# Nanobody replacements against LolB

A phenylalanine presents its aromatic ring from a loop of LolB, an outer-membrane lipoprotein of Chromohalobacter salexigens. The site around it mixes loops, strands and helical segments, with both aromatic and charged side chains.

Target sequence: CASQAPSPDQSRDRGDWEAQIERLQTLDAWSLAGKVGLRTNEGSESANIDWQQRPDTYRILISGPFGAGRTLLTGRPGAVTLTNGEGRFEAETPEALMEQQLGWSLPISALDYWVRGLPAPEGGERIEHDEQGFPQQLRQFGWTIEYRDWTRADTLWMPRRLVMTYGELRATLVANQWQLLSDT

Starting nanobody (VHH) sequence: DVQLVESGGGLVQPGGSLRLSCVASGHSFLLAPMGWVRQAPGKGLEWVSEIRYMGKTYYADSVKGRFAISRDNAKNTLYLQMNRLKPEDTAVYYCARGELRGGTIDYAGQGTQVTVSS

In silico complex, binder last:
């Protein structure tokens, strides 16, 4: 609705996005706590997610409602470990381990960028912006990412609600809390 | 940047087999959907096959049961095994990255010629 929206995001100003892009691009240490919902033709499920990102490593804890079914994904490029109640599994990519152990997968190395409102490296992105100049829809690698809400974390605007679709797969990520450990 | 290099094309008799290879550069090989499109003489591009980053495969109706797409992530190489080839499979085959069934091509190779003829 291009012309009639009242400004429900009144604290975000035109120009804020451009002013923060470089800081987001260099942000290499952060954490995100929230929820991920997944919907396919075969059903839906949801989980809590706690993602700790560092420059060369990450730690992602995925758990069901009320703490049921904990899965810990830790990794760096080329060396990924998934740990759950059944044991410890290794692979070169997180996507294969997630599919095997969770029955679904998200492209973690691209999502690292998308959760910050940025395209992943190596091109192919198309970005549409909202009336404040913030990303509203990002398409890359066959995925569509819709940025439905933004939240203030320290001095940066970070995505709060992302709806990500690929074919029949739909994933909704809600970031209930951001912690920025580096913004330079 | 991303480069895609096809090989393995050639002349083959009807009923024969060929295996095409596509070596990719860049870091996005695993993340983006990849596949094959082809162009027969005097025709437009036709989608052939696609593999998603999770390994799920898709095929055009004209090649189902005869062609098999696969990839080796350690070698950044995409394959198309083509069996029971027919003269109508004659085309230049392009390795491509993108949502190919939807008509989106982010990158494509130079193509490799496949000719099925007695």
């Amino acid at each position: 609705c291009a012309s009639q929206a009242p400004s429900p995001d009144q604290s975000r100003d035109r120009g804020d996005w451009e002013a923060q892009i470089e800081r987001l691009q260099t942000l290499d240490a952060w954490s995100l706590a929230g929820k991920v919902g997944l919907r396919t033709n075969e059903g839906s499920e949801s989980a809590n997610i706690d993602w700790q990102q560092r420059p060369d490593t990450y730690r992602i804890l995925i758990s069901g409602p009320f703490g049921a079914g904990r899965t810990l994904l830790t990794g760096r490029p080329g060396a990924v470990t998934l740990t759950n109640g059944e044991g410890r599994f290794e692979a070169e990519t997180p996507e294969a381990l997630m599919e095997q152990q969770l029955g679904w997968s998200l492209p973690i190395s691209a999502l690292d960028y998308w959760v910050r409102g940025l395209p992943a490296p190596e091109g192919g992105e198309r970005i549409e912006h909202d009336e404040q100049g913030f990303p509203q829809q990002l398409r890359q690698f066959g995925w569509t990412i819709e940025y439905r809400d933004w939240t203030r974390a320290d001095t940066l605007w970070m995505p709060r609600r992302l709806v990500m679709t690929y074919g029949e797969l739909r994933a909704t990520l809600v970031a209930n809390q951001w912690q920025l450990l580096s913004d330079t | 940047d991303v480069q895609l290099v096809e090989s393995g094309g050639g002349l083959v008799q009807p009923g024969g087999s060929l295996r095409l290879s596509c070596v990719a550069s860049g870091h996005s090989f695993l993340l983006a959907p990849m596949g094959w499109v082809r162009q027969a003489p005097g025709k437009g591009l036709e989608w052939v096959s696609e593999i998603r980053y999770m390994g799920k495969t898709y095929y055009a109706d004209s090649v189902k049961g005869r062609f098999a797409i696969s990839r080796d992530n350690a070698k950044n190489t995409l394959y198309l095994q083509m069996n029971r080839l027919k003269p109508e499979d004659t085309a230049v085959y392009y390795c491509a990255r993108g949502e190919l069934r939807g008509g989106t091509i982010d990158y494509a190779g130079q193509g490799t010629q496949v000719t099925v003829s007695s």

All structures and binding effects here are computed predictions, not experimental results. Each mutant is made from the template, the best design so far, and compared with it. Numbering is sequential along each chain and follows no antibody scheme.

## H27F

Replacing His27 with phenylalanine in the binder's first binding loop, CDR1, leaves predicted affinity as poor as before. Neither design can be placed reliably on LolB, so there are no contacts to compare. The starting design remains the template.

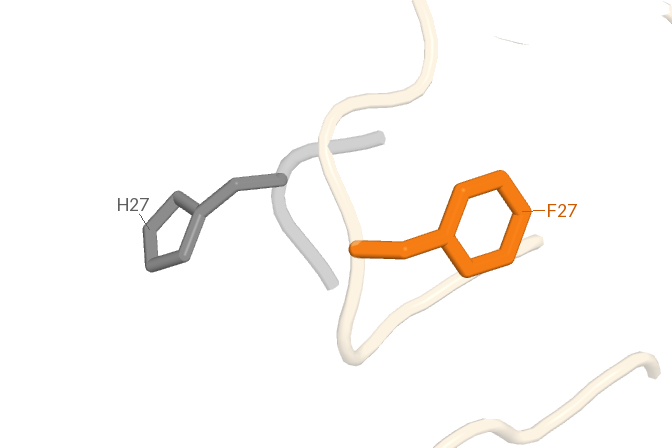
H27F, with the old binder laid onto the new pose, the old side chain gray and the new one orange; target residues, blue in other close-ups, are too distant to draw. Here and below, any dashes link polar atoms that lie close in one sampled model; some don't hold up in repeat predictions, and the text doesn't count them.

## L30H

With L30H, also in CDR1, predicted affinity rises. The binder now takes a well-defined position, where His30 rests against target Thr93 and Glu95 and hydrogen-bonds to the glutamate. A leucine side chain cannot make that bond, which probably makes histidine the better neighbour for this polar patch. This mutant becomes the template.

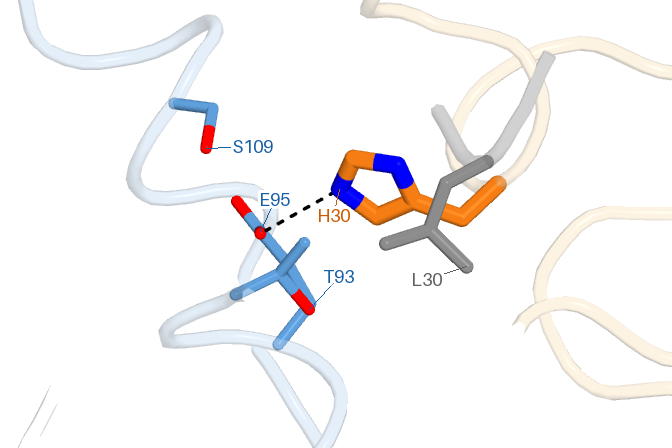
L30H beside target Thr93, Glu95 and Ser109.

## H30R

Predicted affinity falls sharply with H30R. Binder His30 lies against target Thr93 and Glu95, whereas the arginine mutant has no dependable placement. A positive charge might seem to suit the glutamate, but arginine may be too long and flexible to reproduce the fit of the ring. His30 stays.

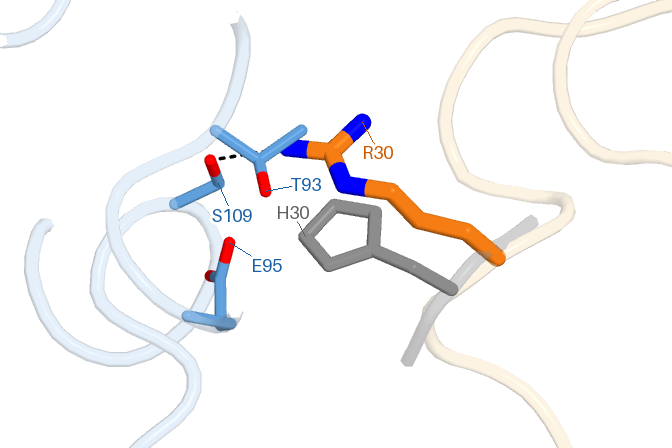
H30R with target Thr93, Glu95 and Ser109.

## Y53I

Y53I, in CDR2, brings a large fall in predicted affinity. Binder Tyr53 nestles among target Glu95, Ser105, Pro107, Trp143 and Tyr166. It hydrogen-bonds to Ser105 and to the backbone of Ser105 and Leu106, while its own backbone bonds to Tyr166. Isoleucine has neither ring nor hydroxyl, a likely reason that the docking becomes uncertain. The template keeps Tyr53.

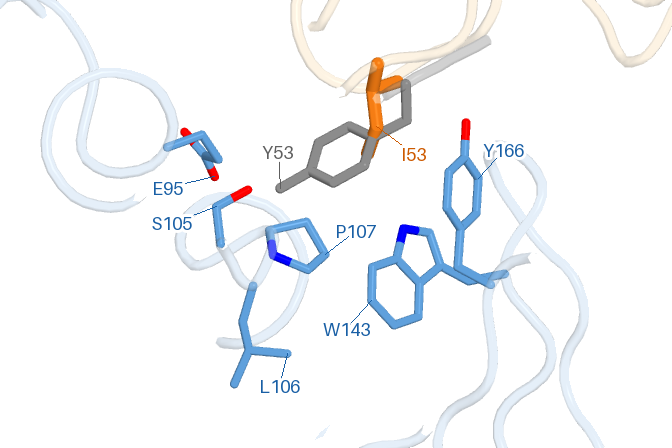
Y53I among target Glu95, Ser105, Leu106, Pro107, Trp143 and Tyr166.

## H30L and P33N

When H30L and P33N enter CDR1 together, predicted affinity falls steeply. The pair removes both the histidine bonded to target Glu95 and the proline lying on target Phe141, and no convincing complex remains. This mutant cannot separate the two effects, and neither replacement is kept.

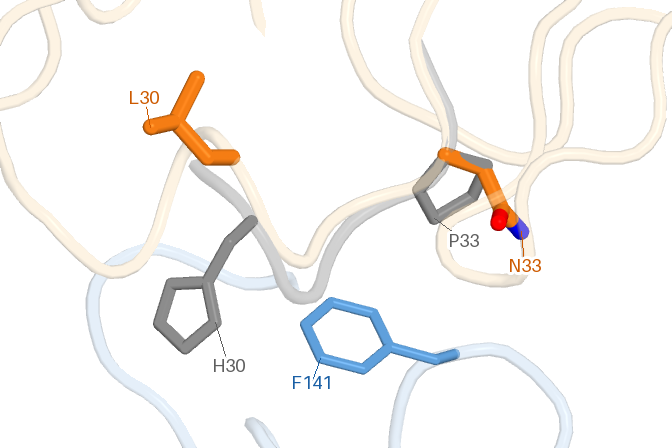
H30L and P33N near target Phe141, with the old binder laid onto the new pose.

## S28N

S28N in CDR1 leaves predicted affinity about level. Binder Ser28 touches target Phe141 and hydrogen-bonds to target Glu122 through both backbone and side chain. Asparagine keeps the side-chain bond but loses the backbone bond and the Phe141 contact. Other contacts come and go, with binder Arg97 now reaching Phe141, so gains may offset losses. The template is unchanged.

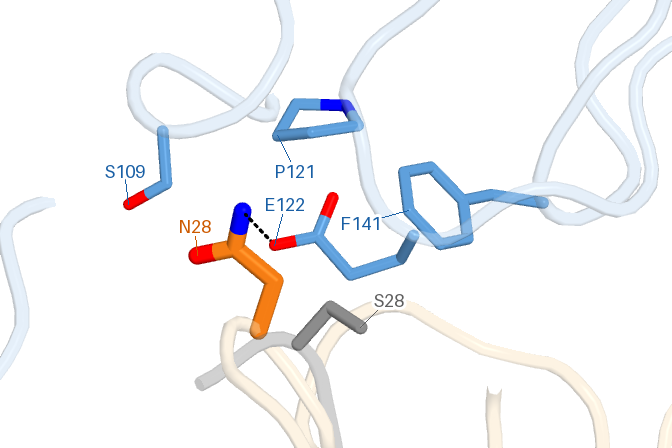
S28N with target Ser109, Pro121, Glu122 and Phe141.

## L31R and R52D

Combining L31R in CDR1 with R52D in CDR2 makes predicted affinity fall a long way. In the template, Leu31 sits among target Glu95, Pro107, Ala110 and Phe141, and Arg52 leans on target Tyr166. The mutant cannot be positioned with confidence. Putting a charge in the leucine's largely nonpolar surroundings could be costly, but so could reversing the charge at 52. Both are discarded.

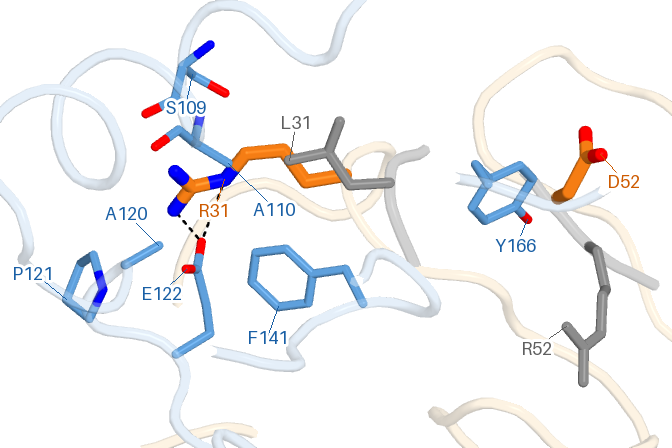
L31R and R52D with target residues including Ala110, Glu122, Phe141 and Tyr166.

## H30Y

Under H30Y, predicted affinity falls heavily. The binder loses its settled position, in which His30 bonds to target Glu95. Tyrosine is also a ring that can donate a hydrogen bond, but its donor lies farther out, suggesting that size and geometry matter here. His30 is retained.

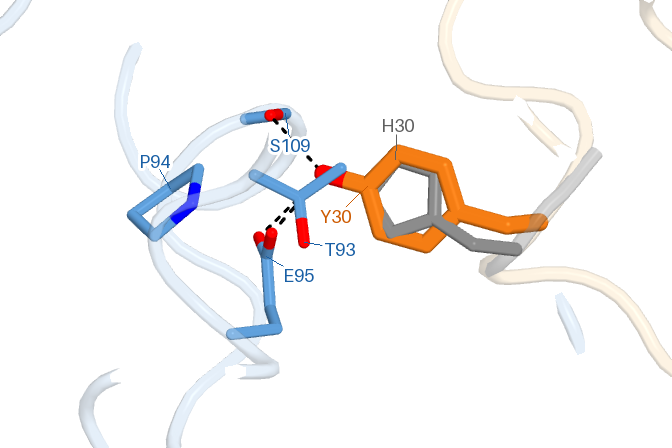
H30Y beside target Thr93, Pro94, Glu95 and Ser109.

## P33V

Predicted affinity is little changed by P33V. Binder Pro33 lies against target Phe141, which valine only grazes. Binder Tyr53 loses its bonds to the target backbone, while binder Ser28, Leu31 and Met54 gain packing, perhaps in compensation. The template keeps proline.

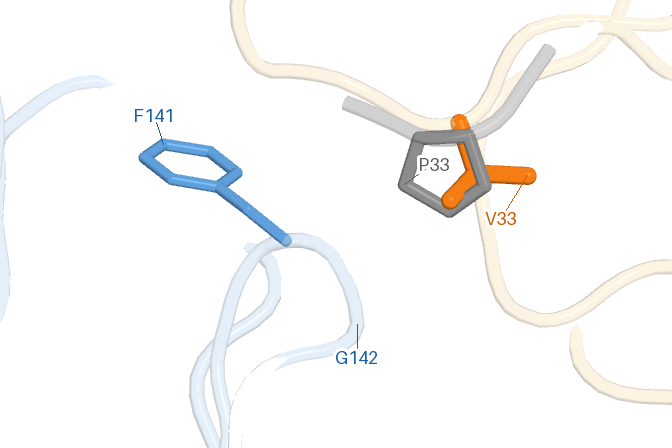
P33V next to target Phe141 and Gly142.

## R52G

R52G removes a CDR2 side chain, and predicted affinity rises. Binder Arg52 rests on target Tyr166, whereas glycine scarcely reaches it, so the contacts do not explain the gain. Glycine may relieve crowding or let the loop settle more comfortably. The replacement is carried forward.

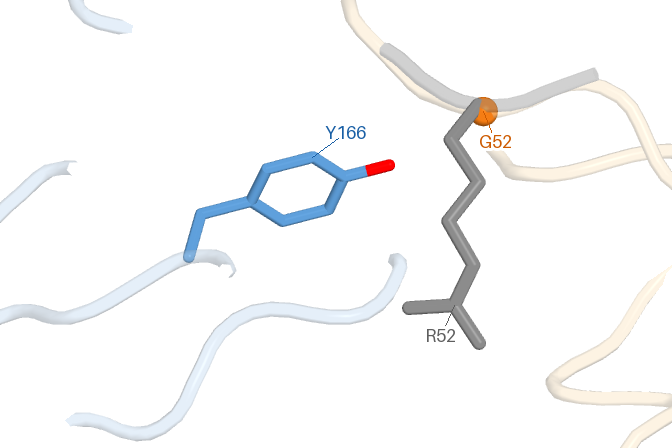
R52G near target Tyr166.

## H30L

H30L alone, on the template that now carries Gly52, causes a steep fall in predicted affinity. Without the histidine's packing on target Thr93 and its bond to target Glu95, the complex is again poorly defined. H30L may therefore have been enough to account for the fall when paired with P33N, whose own effect remains unknown. His30 stays.

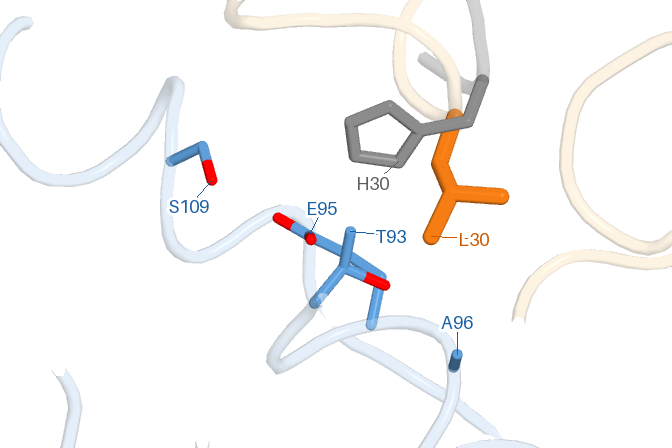
H30L with target Thr93, Glu95, Ala96 and Ser109.

## P33M

With P33M, predicted affinity holds roughly steady. Methionine keeps the contact with target Phe141 and extends to target Gly142, but binder Ala32 loses Phe141 and binder Glu99 loses Gly142. The longer side chain seems mainly to take over its neighbours' packing, and it is not adopted.

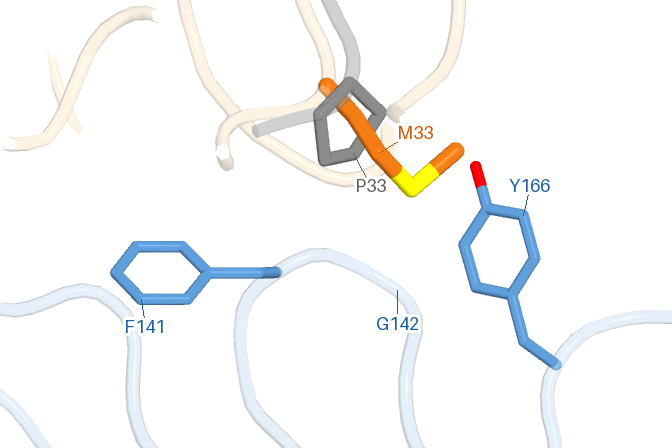
P33M with target Phe141, Gly142 and Tyr166.

## H27F and H30Y

For the CDR1 pair H27F and H30Y, predicted affinity falls far below the template's. Binder Phe27 only brushes target Glu122, to which the backbone of His27 hydrogen-bonds. Binder Tyr30 still lies against target Thr93 and Glu95, but bonds to target Ser109 instead of Glu95. The result agrees with that of H30Y alone, though H27F may contribute. Neither is kept.

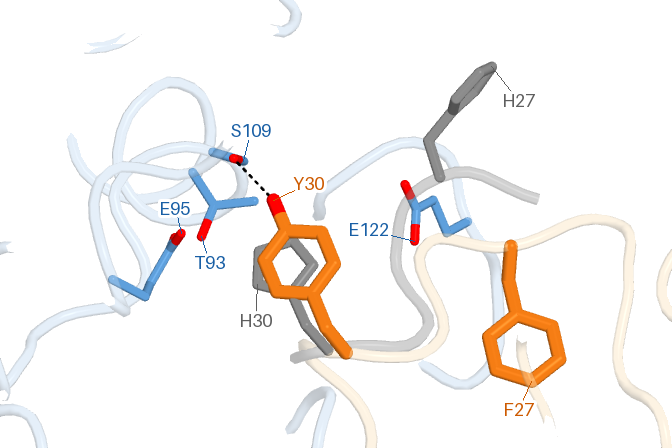
H27F and H30Y with target Thr93, Glu95, Ser109 and Glu122.

## M54Y

Predicted affinity rises with M54Y in CDR2. Methionine touches target Trp104, while tyrosine lies against target Trp143, Tyr166 and Leu169 and hydrogen-bonds to the backbone of target Ser105. A ring with a polar tip appears to suit this aromatic patch, outweighing losses such as the bond from binder Tyr107 to target Glu122. Tyr54 joins the template.

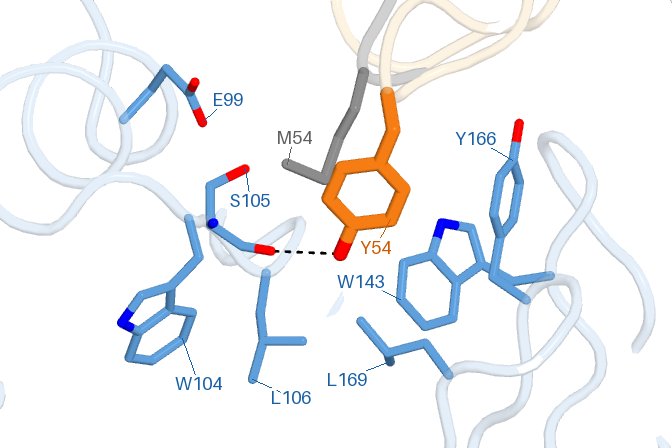
M54Y among target residues including Trp104, Ser105, Trp143, Tyr166 and Leu169.

## S28T and K56D

S28T in CDR1 and K56D in CDR2 together give a rise in predicted affinity. Threonine preserves serine's hydrogen bonds to target Glu122 and adds packing on target Phe141, plausibly through its extra methyl group. Binder Lys56 has no lasting contact, but Asp56 touches target Tyr166 and hydrogen-bonds to it. Binder Tyr107 also regains its bond to the Glu122 backbone. Either replacement could be responsible, and both are carried forward.

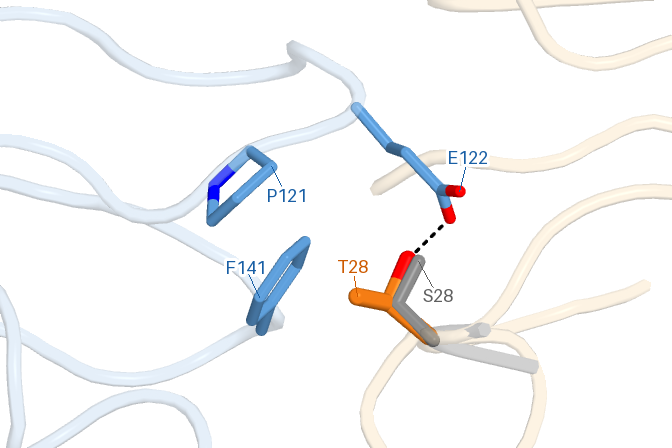
S28T beside target Pro121, Glu122 and Phe141.

## E99H

After E99H in CDR3, predicted affinity falls. Binder Glu99 forms salt bridges with target Arg126 and Arg139 and touches target Gly142, whereas histidine makes no persistent contact. Losing the negative charge beside these arginines is the likely cause, although binder Thr28 and Tyr107 also lose contacts. Glu99 stays.

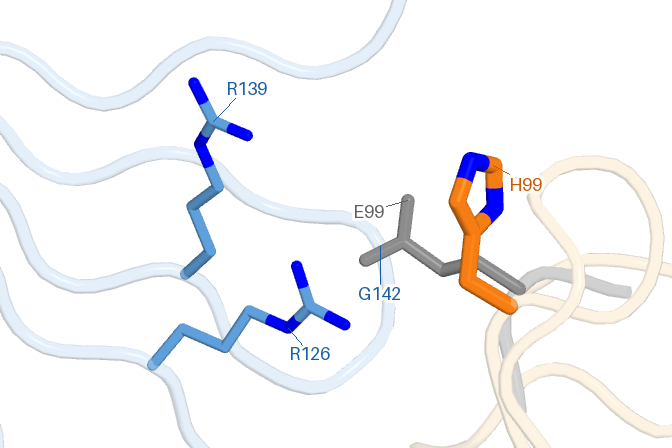
E99H with target Arg126, Arg139 and Gly142.

## G102R

G102R in CDR3 yields a slight rise in predicted affinity. Glycine has no stable target contact, while arginine lies against target Arg139. The like charges may offset some of the benefit of this packing, which would fit the small gain. Arg102 enters the template.

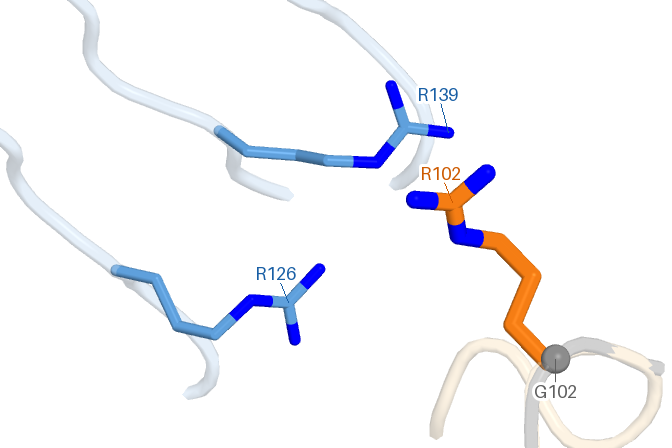
G102R near target Arg126 and Arg139.

## D56W and R102Y

With D56W in CDR2 and R102Y in CDR3, predicted affinity falls sharply. The binder gives up the aspartate bonded to target Tyr166 and the arginine resting on target Arg139, and it no longer docks reliably. One or both bulky rings may fit poorly, but their effects cannot be told apart. Neither is adopted.

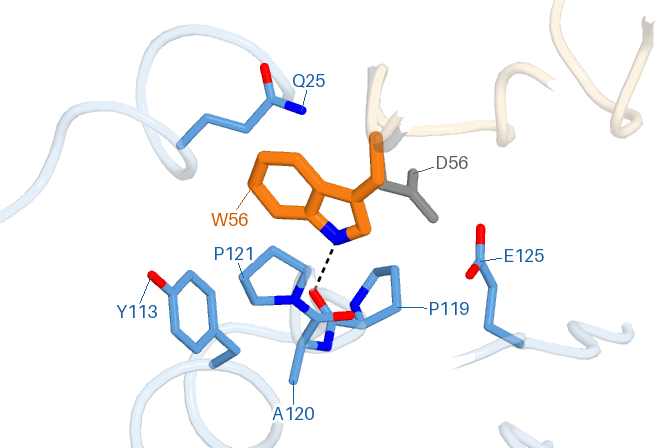
D56W with target residues including Gln25, Tyr113, Pro121 and Glu125, with the old binder laid onto the new pose.

## The final design

The best design is the template after G102R. It carries S28T, L30H, R52G, M54Y, K56D and G102R, and has a confidently modelled interface and a predicted affinity far above that of the start.

Final sequence: DVQLVESGGGLVQPGGSLRLSCVASGHTFHLAPMGWVRQAPGKGLEWVSEIGYYGDTYYADSVKGRFAISRDNAKNTLYLQMNRLKPEDTAVYYCARGELRRGTIDYAGQGTQVTVSS

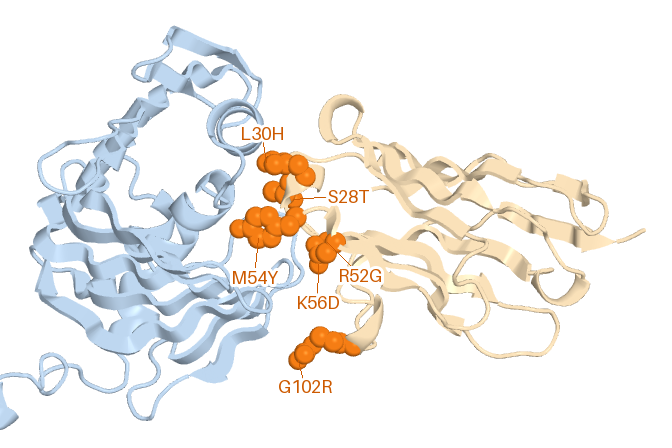
The whole final complex, with LolB pale blue, the binder pale orange and side chains that differ from the start as orange spheres.

## What LolB wants from a binder

In CDR1, the predictions favor histidine at 30, bonded to target Glu95. Binder Thr28, Leu31, Ala32 and Pro33 gather around target Phe141, with valine or methionine also tolerated at 33. Target Glu122 takes hydrogen bonds from binder His27 and Thr28 and, on its backbone, from binder Arg97 and Tyr107.

In CDR2, they favor tyrosines at 53 and 54, whose rings meet target Trp143 and Tyr166 while their hydroxyls reach the loop at target Ser105 and Leu106. Glycine is preferred to arginine at 52. Aspartate at 56 fits beside target Tyr166, although its gain is seen only together with Thr28. In CDR3, they favor an acid at 99 facing target Arg139 and, slightly, arginine over glycine at 102.

The replacements to avoid on these predictions are leucine, arginine or tyrosine at 30, isoleucine at 53 and histidine at 99. L31R with R52D, and D56W with R102Y, are disfavored as pairs, with their individual effects unresolved.